Minibinder design against tRNA methyltransferase Trmt10A

The target is the tRNA (guanine(9)-N(1))-methyltransferase Trmt10A from Schizophora.

Target sequence: MDTTEKALKEVTPAMLSLNNCPGTTPGTPMSKNQLKKQRKLAEFAELRKLRREREREKKKQKRREAKELGLPVRTGPSRKELKKRQLADGGKSGLSVAIDLDYDDLMQERDIVKCVKQCLRIYTINRRSPQPGNLHFTGIRRNGHIHESFKKNEGWENWHVQYYFDRGHTDIFEHSQLVYLTCESDRVLDKLQPGCTYVIGGLVDHNHFKGLCHSRATSAGLTTARLPLSEHVDMKTRAVLSTYHVFELLTKVAAGQDWTTAILETIPMRKGAKAKITDKKEPNHCLEQQDEKQKQEAESDKPTLTAVESEIESHSLDS

Starting minibinder: MDYYMTFDPDDDLYYLYYYDDDTDDSSYLRFRYDFDTEIYYLDGDDGNTYLEEYDNGGFEAYRN

The predicted pose of the binder on its target:
């Protein structure tokens, strides 16, 4: 099967779903608007392919120029290096993480979108790690809102991630392997344990369901733990981390960083994350971080997109 | 203008593909998503141009 036949196979299921329209004959089921949209999507896919190829060539050129001038490489790891890391399979013997996505019914559409964006960031963090962890996206409702949000991202099925539809982390792993990470746990995570799978809750809820991840984990009989944030840094208003922050911390600690360094590198030094001189333990202040985000969202009011095209045209159109 | 937003894991950026009827050509813009503000910022534009996503997946663009 050649590449063209493979691409046509990927498109055909969408066209077949249109054959259910009343009054249409086989072979001509699409409306004028649906056909126009499909053509534009195919054009975008081709442009994406050409863009990615040109960016690979630009990175090659920058690496060559830096080497000739004796300068440090600034382009990050190549696609070849990223694939080599995946094939080395450090995830089987290293960090194991499950993102608990079994919250489809509890999130509004904007929160679903944000939840999936965090998963996309987590994949990128893991892929770029020198030793990628074993990453599991669990509890995805088949054809639910989270699943549909993943589908918007071209190539998502081929990413080096284990997707589990209609199956939660307790369906996949033994209870004794699981440690559910939640800020409300009395147990402090100190060292990552071999053979454990760490579960991170994927719920985005703006404090609507306080303690739900913890409550579900304890009701299921799972071990819980919290990150040692306040034990290592002064976290004045930023005790609650997003899902991707928790994952990034785990990858750094699994790679051998101490908690203080990992926390300071992962949480921006904007307003409160500082290394502690004395080991003082204080409670987390999760609500303050969400209040700041809600305030910033309410204050946003900006003009339209008209000028952006002229600033980017020279780089975009060459692809 | 019809457009399509998709994530690229190679650079951790969101690509907005669009067709410009005036030029009869397709192009793209790329955005960094900020989880604190929940805003897409045009990459390399120091926050001057940005998108806000509607609950149903549409976008509204702004410029400082």
């Amino acid at each position: 099967m050649d590449t063209t036949e493979k691409a046509l196979k990927e498109v055909t299921p969408a066209m077949l779903s249109l054959n259910n329209c009343p009054g249409t004959t086989p072979g001509t089921p699409m409306s004028k608007n649906q056909l126009k949209k499909q053509r534009k999507l195919a054009e975008f896919a081709e442009l994406r392919k050409l863009r990615r190829e040109r960016e690979r060539e630009k990175k090659k050129q920058k690496r060559r120029e830096a080497k000739e001038l004796g300068l440090p490489v600034r382009t990050g790891p190549s696609r070849k290096e990223l694939k080599k890391r995946q094939l080395a399979d450090g995830g089987k013997s290293g960090l194991s993480v499950a993102i608990d996505l079994d919250y489809d019914d509890l999130m509004q559409e904007r929160d679903i979108v944000k939840c999936v964006k965090q998963c996309l960031r987590i994949y990128t963090i893991n892929r770029r790690s020198p030793q990628p962890g074993n990453l599991h996206f669990t509890g995805i409702r088949r054809n639910g809102h989270i699943h549909e949000s993943f589908k918007k991202n071209e190539g998502w099925e081929n990413w080096h991630v284990q997707y589990y539809f209609d199956r939660g982390h307790t369906d996949i792993f033994e209870h004794s392997q699981l440690v559910y990470l939640t800020c409300e746990s009395d147990r402090v995570l100190d060292k990552l344990q071999p053979g454990c799978t760490y579960v991170i809750g994927g719920l985005v809820d703006h404090n609507h369901f306080k303690g739900l991840c913890h409550s579900r984990a304890t009701s299921a009989g799972l071990t819980t733990a919290r990150l040692p944030l306040s034990e290592h840094v002064d976290m004045k208003t930023r005790a609650v981390l997003s899902t991707y922050h928790v994952f990034e911390l785990l990858t750094k600690v699994a790679a051998g960083q101490d908690w203080t360094t990992a926390i300071l590198e992962t949480i921006p030094m904007r307003k409160g994350a500082k290394a502690k001189i004395t080991d003082k333990k204080e409670p987390n202040h999760c609500l303050e971080q969400q209040d700041e985000k809600q305030k910033q969202e309410a204050e946003s009011d900006k003009p339209t997109l008209t000028a952006v095209e002229s600033e980017i045209e020279s780089h975009s159109l060459d692809s | 203008m019809d457009y399509y937003m998709t994530f690229d894991p190679d650079d951790d950026l969101y690509y907005l593909y669009y067709y410009d009827d005036d030029t009869d050509d397709s192009s793209y813009l790329r955005f960094r998503y900020d989880f604190d503000t929940e805003i897409y910022y045009l990459d390399g534009d120091d926050g001057n141009t940005y998108l806000e996503e509607y609950d149903n997946g549409g976008f509204e663009a702004y410029r400082n």

All structures here are computer models, and every effect on binding is predicted from them rather than measured.

Step 1. Binder Ser27 goes to Asn and Tyr62 to Phe. Ser27 grazes target Leu47, and Tyr62 rests on target Pro303. Grafting these swaps onto the starting design, the first baseline, loosens its predicted grip. Asn27 brushes target Arg51, Phe62 has no lasting partner, and the binder shifts, losing salt bridges to target Arg51 and Arg52. Those losses may explain the drop, though neither swap can be singled out.

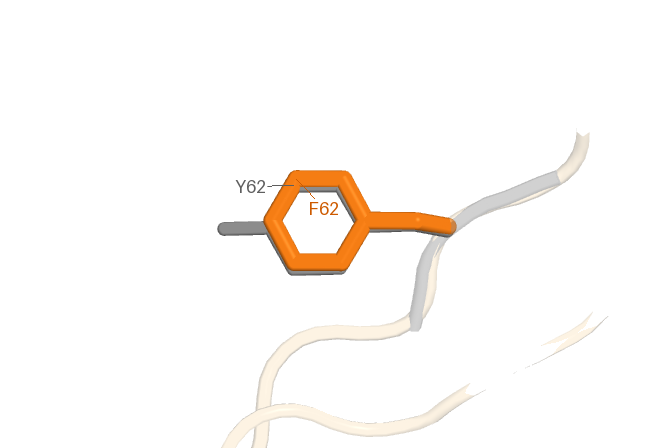
Tyr62 to Phe, with the old binder laid onto the new pose and no target residue near enough to draw; close-ups show old side chains gray, new ones orange and target residues blue. Here and below, any dashes link polar atoms that lie close in one sampled model; a bond that most other predictions lack is treated as absent in the text.

Step 2. Binder Asp10 goes to His and Ala61 to Gln. Asp10, in a loop, forms salt bridges with target Arg52, Arg79 and Arg127; Ala61 has no regular partner. Judged against the baseline, the variant's modelled hold is looser. His10 merely leans on Arg127, and Gln61 skims target Lys9. A mostly neutral histidine probably cannot replace a carboxylate among these arginines.

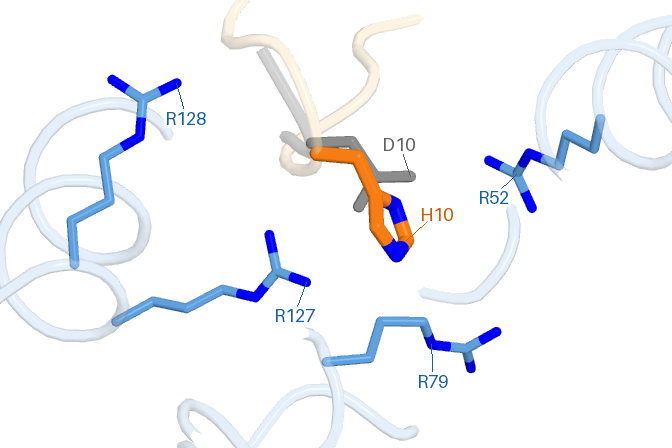
Asp10 to His, with target Arg52, Arg79, Arg127 and Arg128.

Step 3. Binder Tyr28 goes to Asp and Glu53 to Leu. Tyr28 lies against target Leu47 and Arg51, while Glu53 pairs with target Lys117. All told, the variant is predicted to bind more weakly. Asp28 keeps both neighbours and forms a salt bridge with Arg51, but binder Asp8 loses its own bridge to that arginine, and Leu53 has no steady partner. The new charge pair seemingly fails to repay the lost ring and bridges.

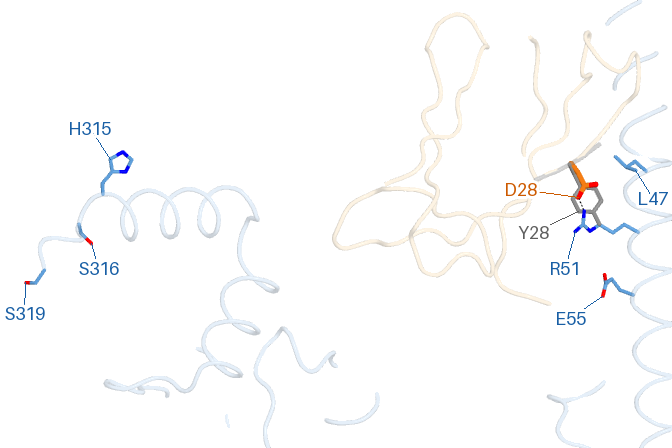
Tyr28 to Asp, with target residues including Leu47, Arg51 and Glu55.

Step 4. Binder Asp12 goes to Thr and Leu42 to Ala. Asp12, on strand 2, touches target Thr124 and forms a salt bridge with target Arg121; Leu42 makes no lasting contact. The swaps render the binder about as potent as before in predicted binding, and are not kept. Thr12 retains only Thr124, while binder Phe7 and Pro9 gain contacts nearby. The Arg121 bridge therefore looks replaceable.

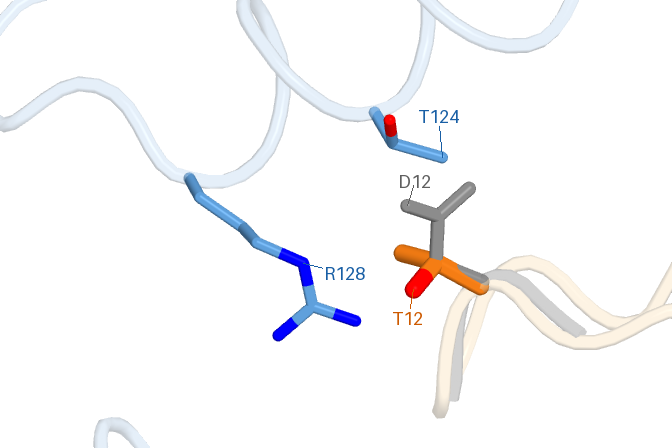
Asp12 to Thr, the old binder laid onto the new pose, with target Thr124 and Arg128.

Step 5. Binder Tyr18 goes to Lys and Tyr50 to Leu. Tyr18 only brushes target Phe44, and Tyr50 grazes target Asp301 and Lys302. Once both swaps are made, the binder is expected to bind far more loosely. The model cannot place it reliably, so new contacts are unknown. One or both tyrosines may support the binder's own sheet.

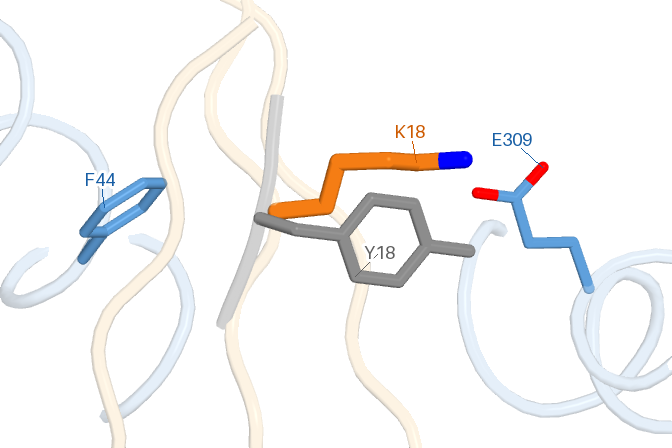
Tyr18 to Lys, the variant laid onto the earlier pose, with target Phe44 and Glu309.

Step 6. Binder Tyr4 goes to Lys. The tyrosine, on strand 1, sits against target Leu41 and Phe44. Grafting this swap onto the baseline improves its predicted grip, and the variant becomes the new baseline. In a shifted pose, Lys4 hydrogen-bonds to the Leu41 backbone and forms a salt bridge with target Glu154. Its long, positively charged side chain probably suits these polar partners better than the ring does.

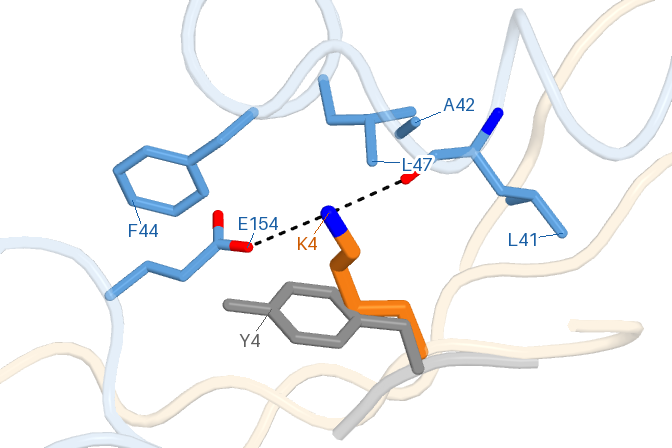
Tyr4 to Lys, the old binder laid onto the new pose, with target residues including Leu41, Phe44 and Glu154.

Step 7. Binder Arg32 goes to Asp and Tyr41 to His, on strands 3 and 4. Neither original residue touches the target consistently. Judged against the baseline, the variant's computed hold is looser. The pose shifts, but neither new residue engages the target, so the contacts do not explain the result.

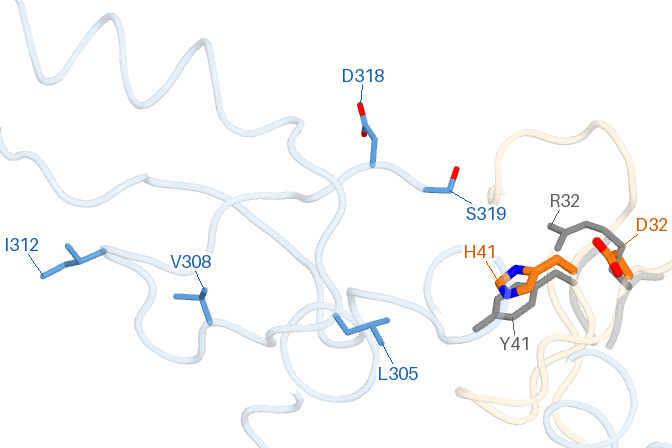
Arg32 to Asp and Tyr41 to His, with target residues including Leu305, Val308 and Ile312.

Step 8. Binder Ser26 goes to Ala. This strand 3 serine hydrogen-bonds to target Arg54 through its backbone. All told, the variant is predicted to bind much the same, and the baseline stays. Ala26 keeps the bond, presumably because it does not need the serine hydroxyl.

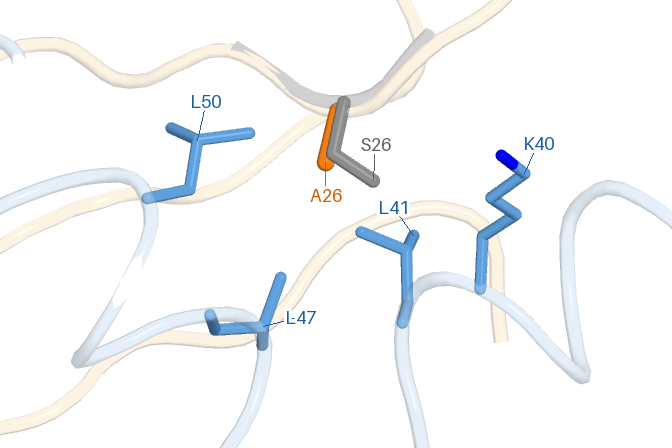
Ser26 to Ala, with target Lys40, Leu41, Leu47 and Leu50.

Step 9. Binder Lys4 goes back to Tyr, and Gly58 to Glu. Lys4 engages target Glu154 and the Leu41 backbone; Gly58 skims target Met15 and Ser17. The swaps render the binder less potent in modelled binding. Tyr4 meets target Phe44 and offers Glu154 a hydrogen bond in place of the salt bridge, while Glu58 grazes target Met15 and Leu16. This fits a preference for lysine at position 4, though Glu58 may contribute.

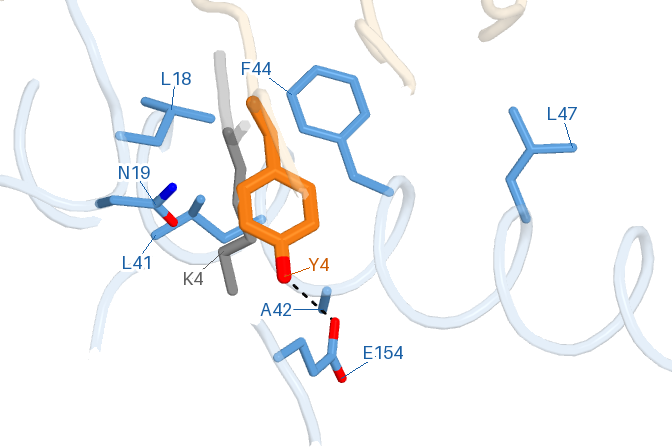
Lys4 to Tyr, with target residues including Leu41, Phe44 and Glu154.

Step 10. Binder Asp12 goes to Tyr. The aspartate touches target Thr124 and pairs with target Arg121. Once the swap is made, the binder is predicted to bind far more loosely. Tyr12 lies against both residues without a salt bridge, and the pose shifts. Since the Thr12 variant loses that bridge at no clear cost, the ring's bulk is the likelier cause.

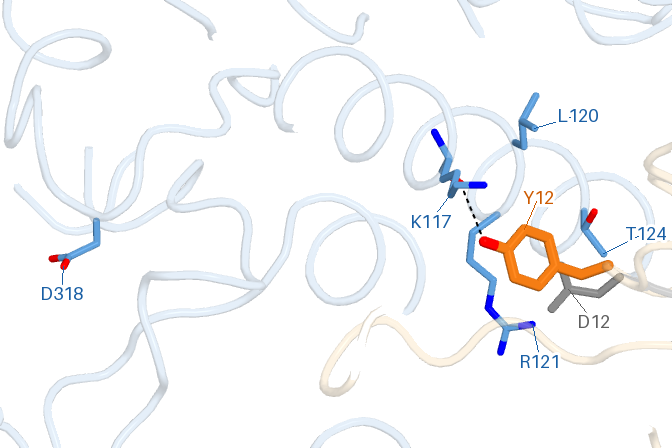
Asp12 to Tyr, with target residues including Leu120, Arg121 and Thr124.

Step 11. Binder Tyr14 goes to Gln. Its ring, on strand 2, rests against Lys117 and Leu120 of a target helix. Grafting this swap onto the baseline greatly loosens its predicted grip. Gln14 finds no stable partner, and contacts gained elsewhere do not compensate. The leucine and the lysine's hydrocarbon stem probably need a broad, nonpolar face to cover them.

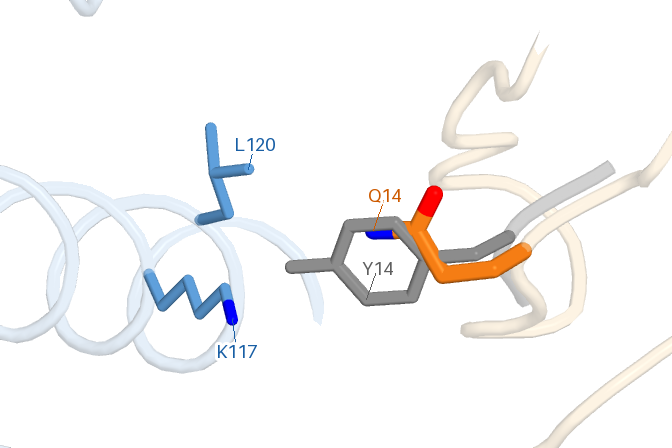
Tyr14 to Gln, with target Lys117 and Leu120.

Step 12. Binder Pro9 goes to Val. This loop proline nestles against target Tyr123 and Trp159, and its backbone hydrogen-bonds to target Thr124. Judged against the baseline, the variant's modelled hold is looser. Val9 keeps these contacts, but binder Phe7 parts from Trp159. Proline's rigidity may shape the loop so that Phe7 stays seated.

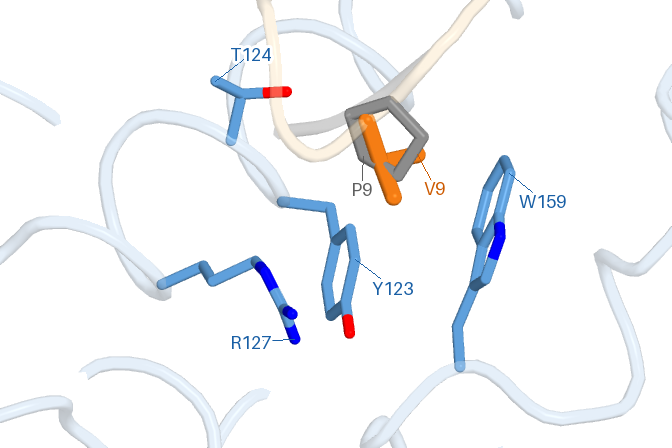
Pro9 to Val, with target Tyr123, Thr124, Arg127 and Trp159.

Step 13. Binder Asp12 goes to Glu and Thr49 to Ser. Asp12 contacts target Arg121 and Thr124, and Thr49 leans on target Leu8. All told, the variant is predicted to bind more strongly, and it becomes the baseline. Glu12 hydrogen-bonds to Thr124 and trades the Arg121 salt bridge for one with target Arg128. Ser49 only grazes Leu8, which binder Phe31 now meets. Glutamate's extra reach plausibly helps, but neither swap is tested alone.

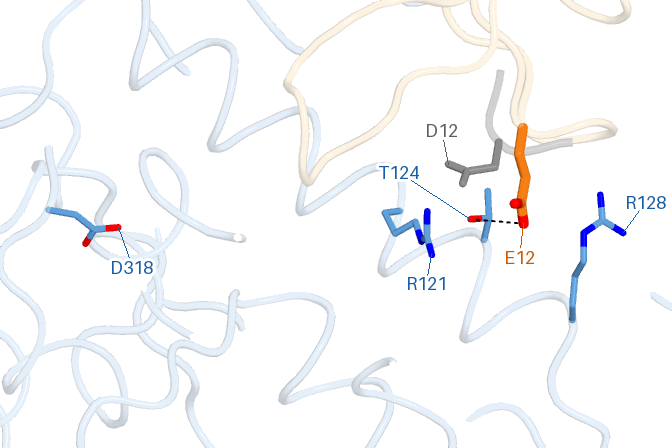
Asp12 to Glu, with target residues including Arg121, Thr124 and Arg128.

Step 14. Binder Tyr28 goes to Asn. The ring, on strand 3, covers target Leu47 and Arg51. The swap renders the binder less potent in predicted binding. Asn28 hydrogen-bonds to Arg51 but loses Leu47, and the binder takes a different pose. As with aspartate, a short polar side chain seems a poor substitute for the ring.

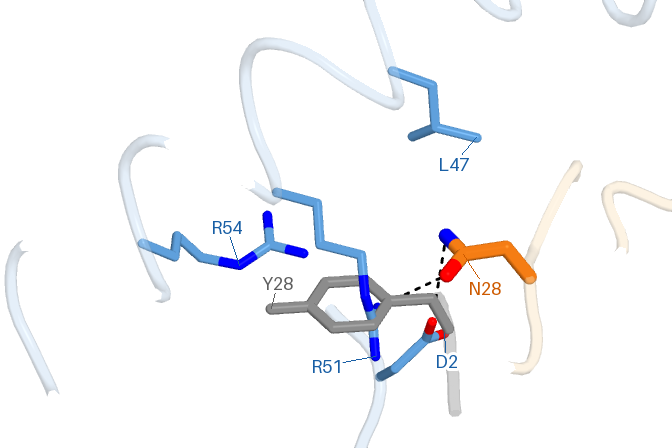
Tyr28 to Asn, with target residues including Leu47, Arg51 and Arg54.

Step 15. Binder Arg30 goes to Lys. The arginine, on strand 3, forms a salt bridge with target Glu55. Once the swap is made, the binder is expected to bind about as before, and the baseline stays. Lys30 scarcely reaches Glu55, while binder Tyr3 gains contact with target Leu16. Either the bridge matters little or gains elsewhere offset it.

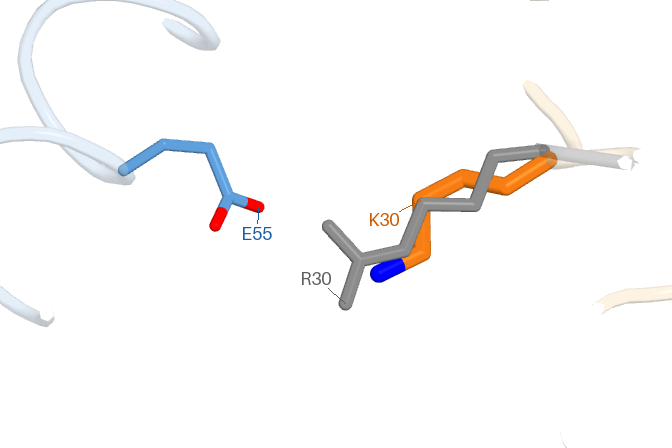
Arg30 to Lys, with target Glu55.

Step 16. Binder Tyr17 goes to His. The tyrosine, on strand 2, lies among target Phe44, Leu47 and Arg48 and hydrogen-bonds to target Arg51. Grafting this swap onto the baseline sharply loosens its computed grip. His17 touches only Leu47 and Arg51, without the hydrogen bond, and the pose shifts. The smaller ring probably cannot span this stretch of helix.

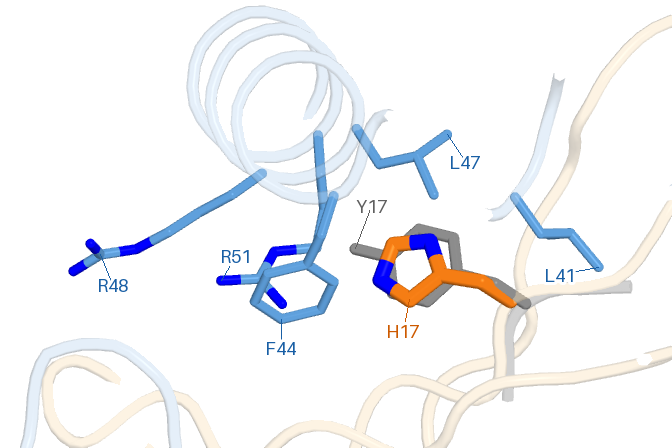
Tyr17 to His, with target Leu41, Phe44, Leu47, Arg48 and Arg51.

The best design carries Tyr4 to Lys, Asp12 to Glu and Thr49 to Ser. It is predicted to bind better than the starting design, with a confidently modelled interface.

Final minibinder: MDYKMTFDPDDELYYLYYYDDDTDDSSYLRFRYDFDTEIYYLDGDDGNSYLEEYDNGGFEAYRN

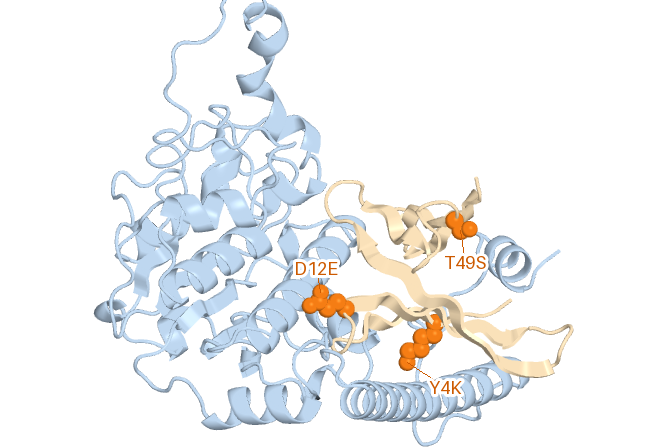
The whole final complex, with the target pale blue, the binder pale orange and the side chains that differ from the start as orange spheres.

The predictions favor a binder that lays aromatic rings against the target's helices. Binder Tyr14, on target Lys117 and Leu120, and Tyr17, on target Phe44, Leu47 and Arg48, are especially costly to replace, followed by Tyr28. In the binder's loop, they favor a rigid Pro9 beside target Tyr123 and Trp159, and probably an acidic Asp10 among the target's arginines.

They also favor lysine at binder position 4, within reach of target Glu154. Position 12 does best as glutamate, reaching target Arg128, though that result comes together with Ser49. The swaps to avoid are a bulky ring at position 12, smaller polar side chains at 14, 17 or 28, and the joint replacement of binder Tyr18 and Tyr50, whose light contacts with the target are no guarantee that they are safe to change.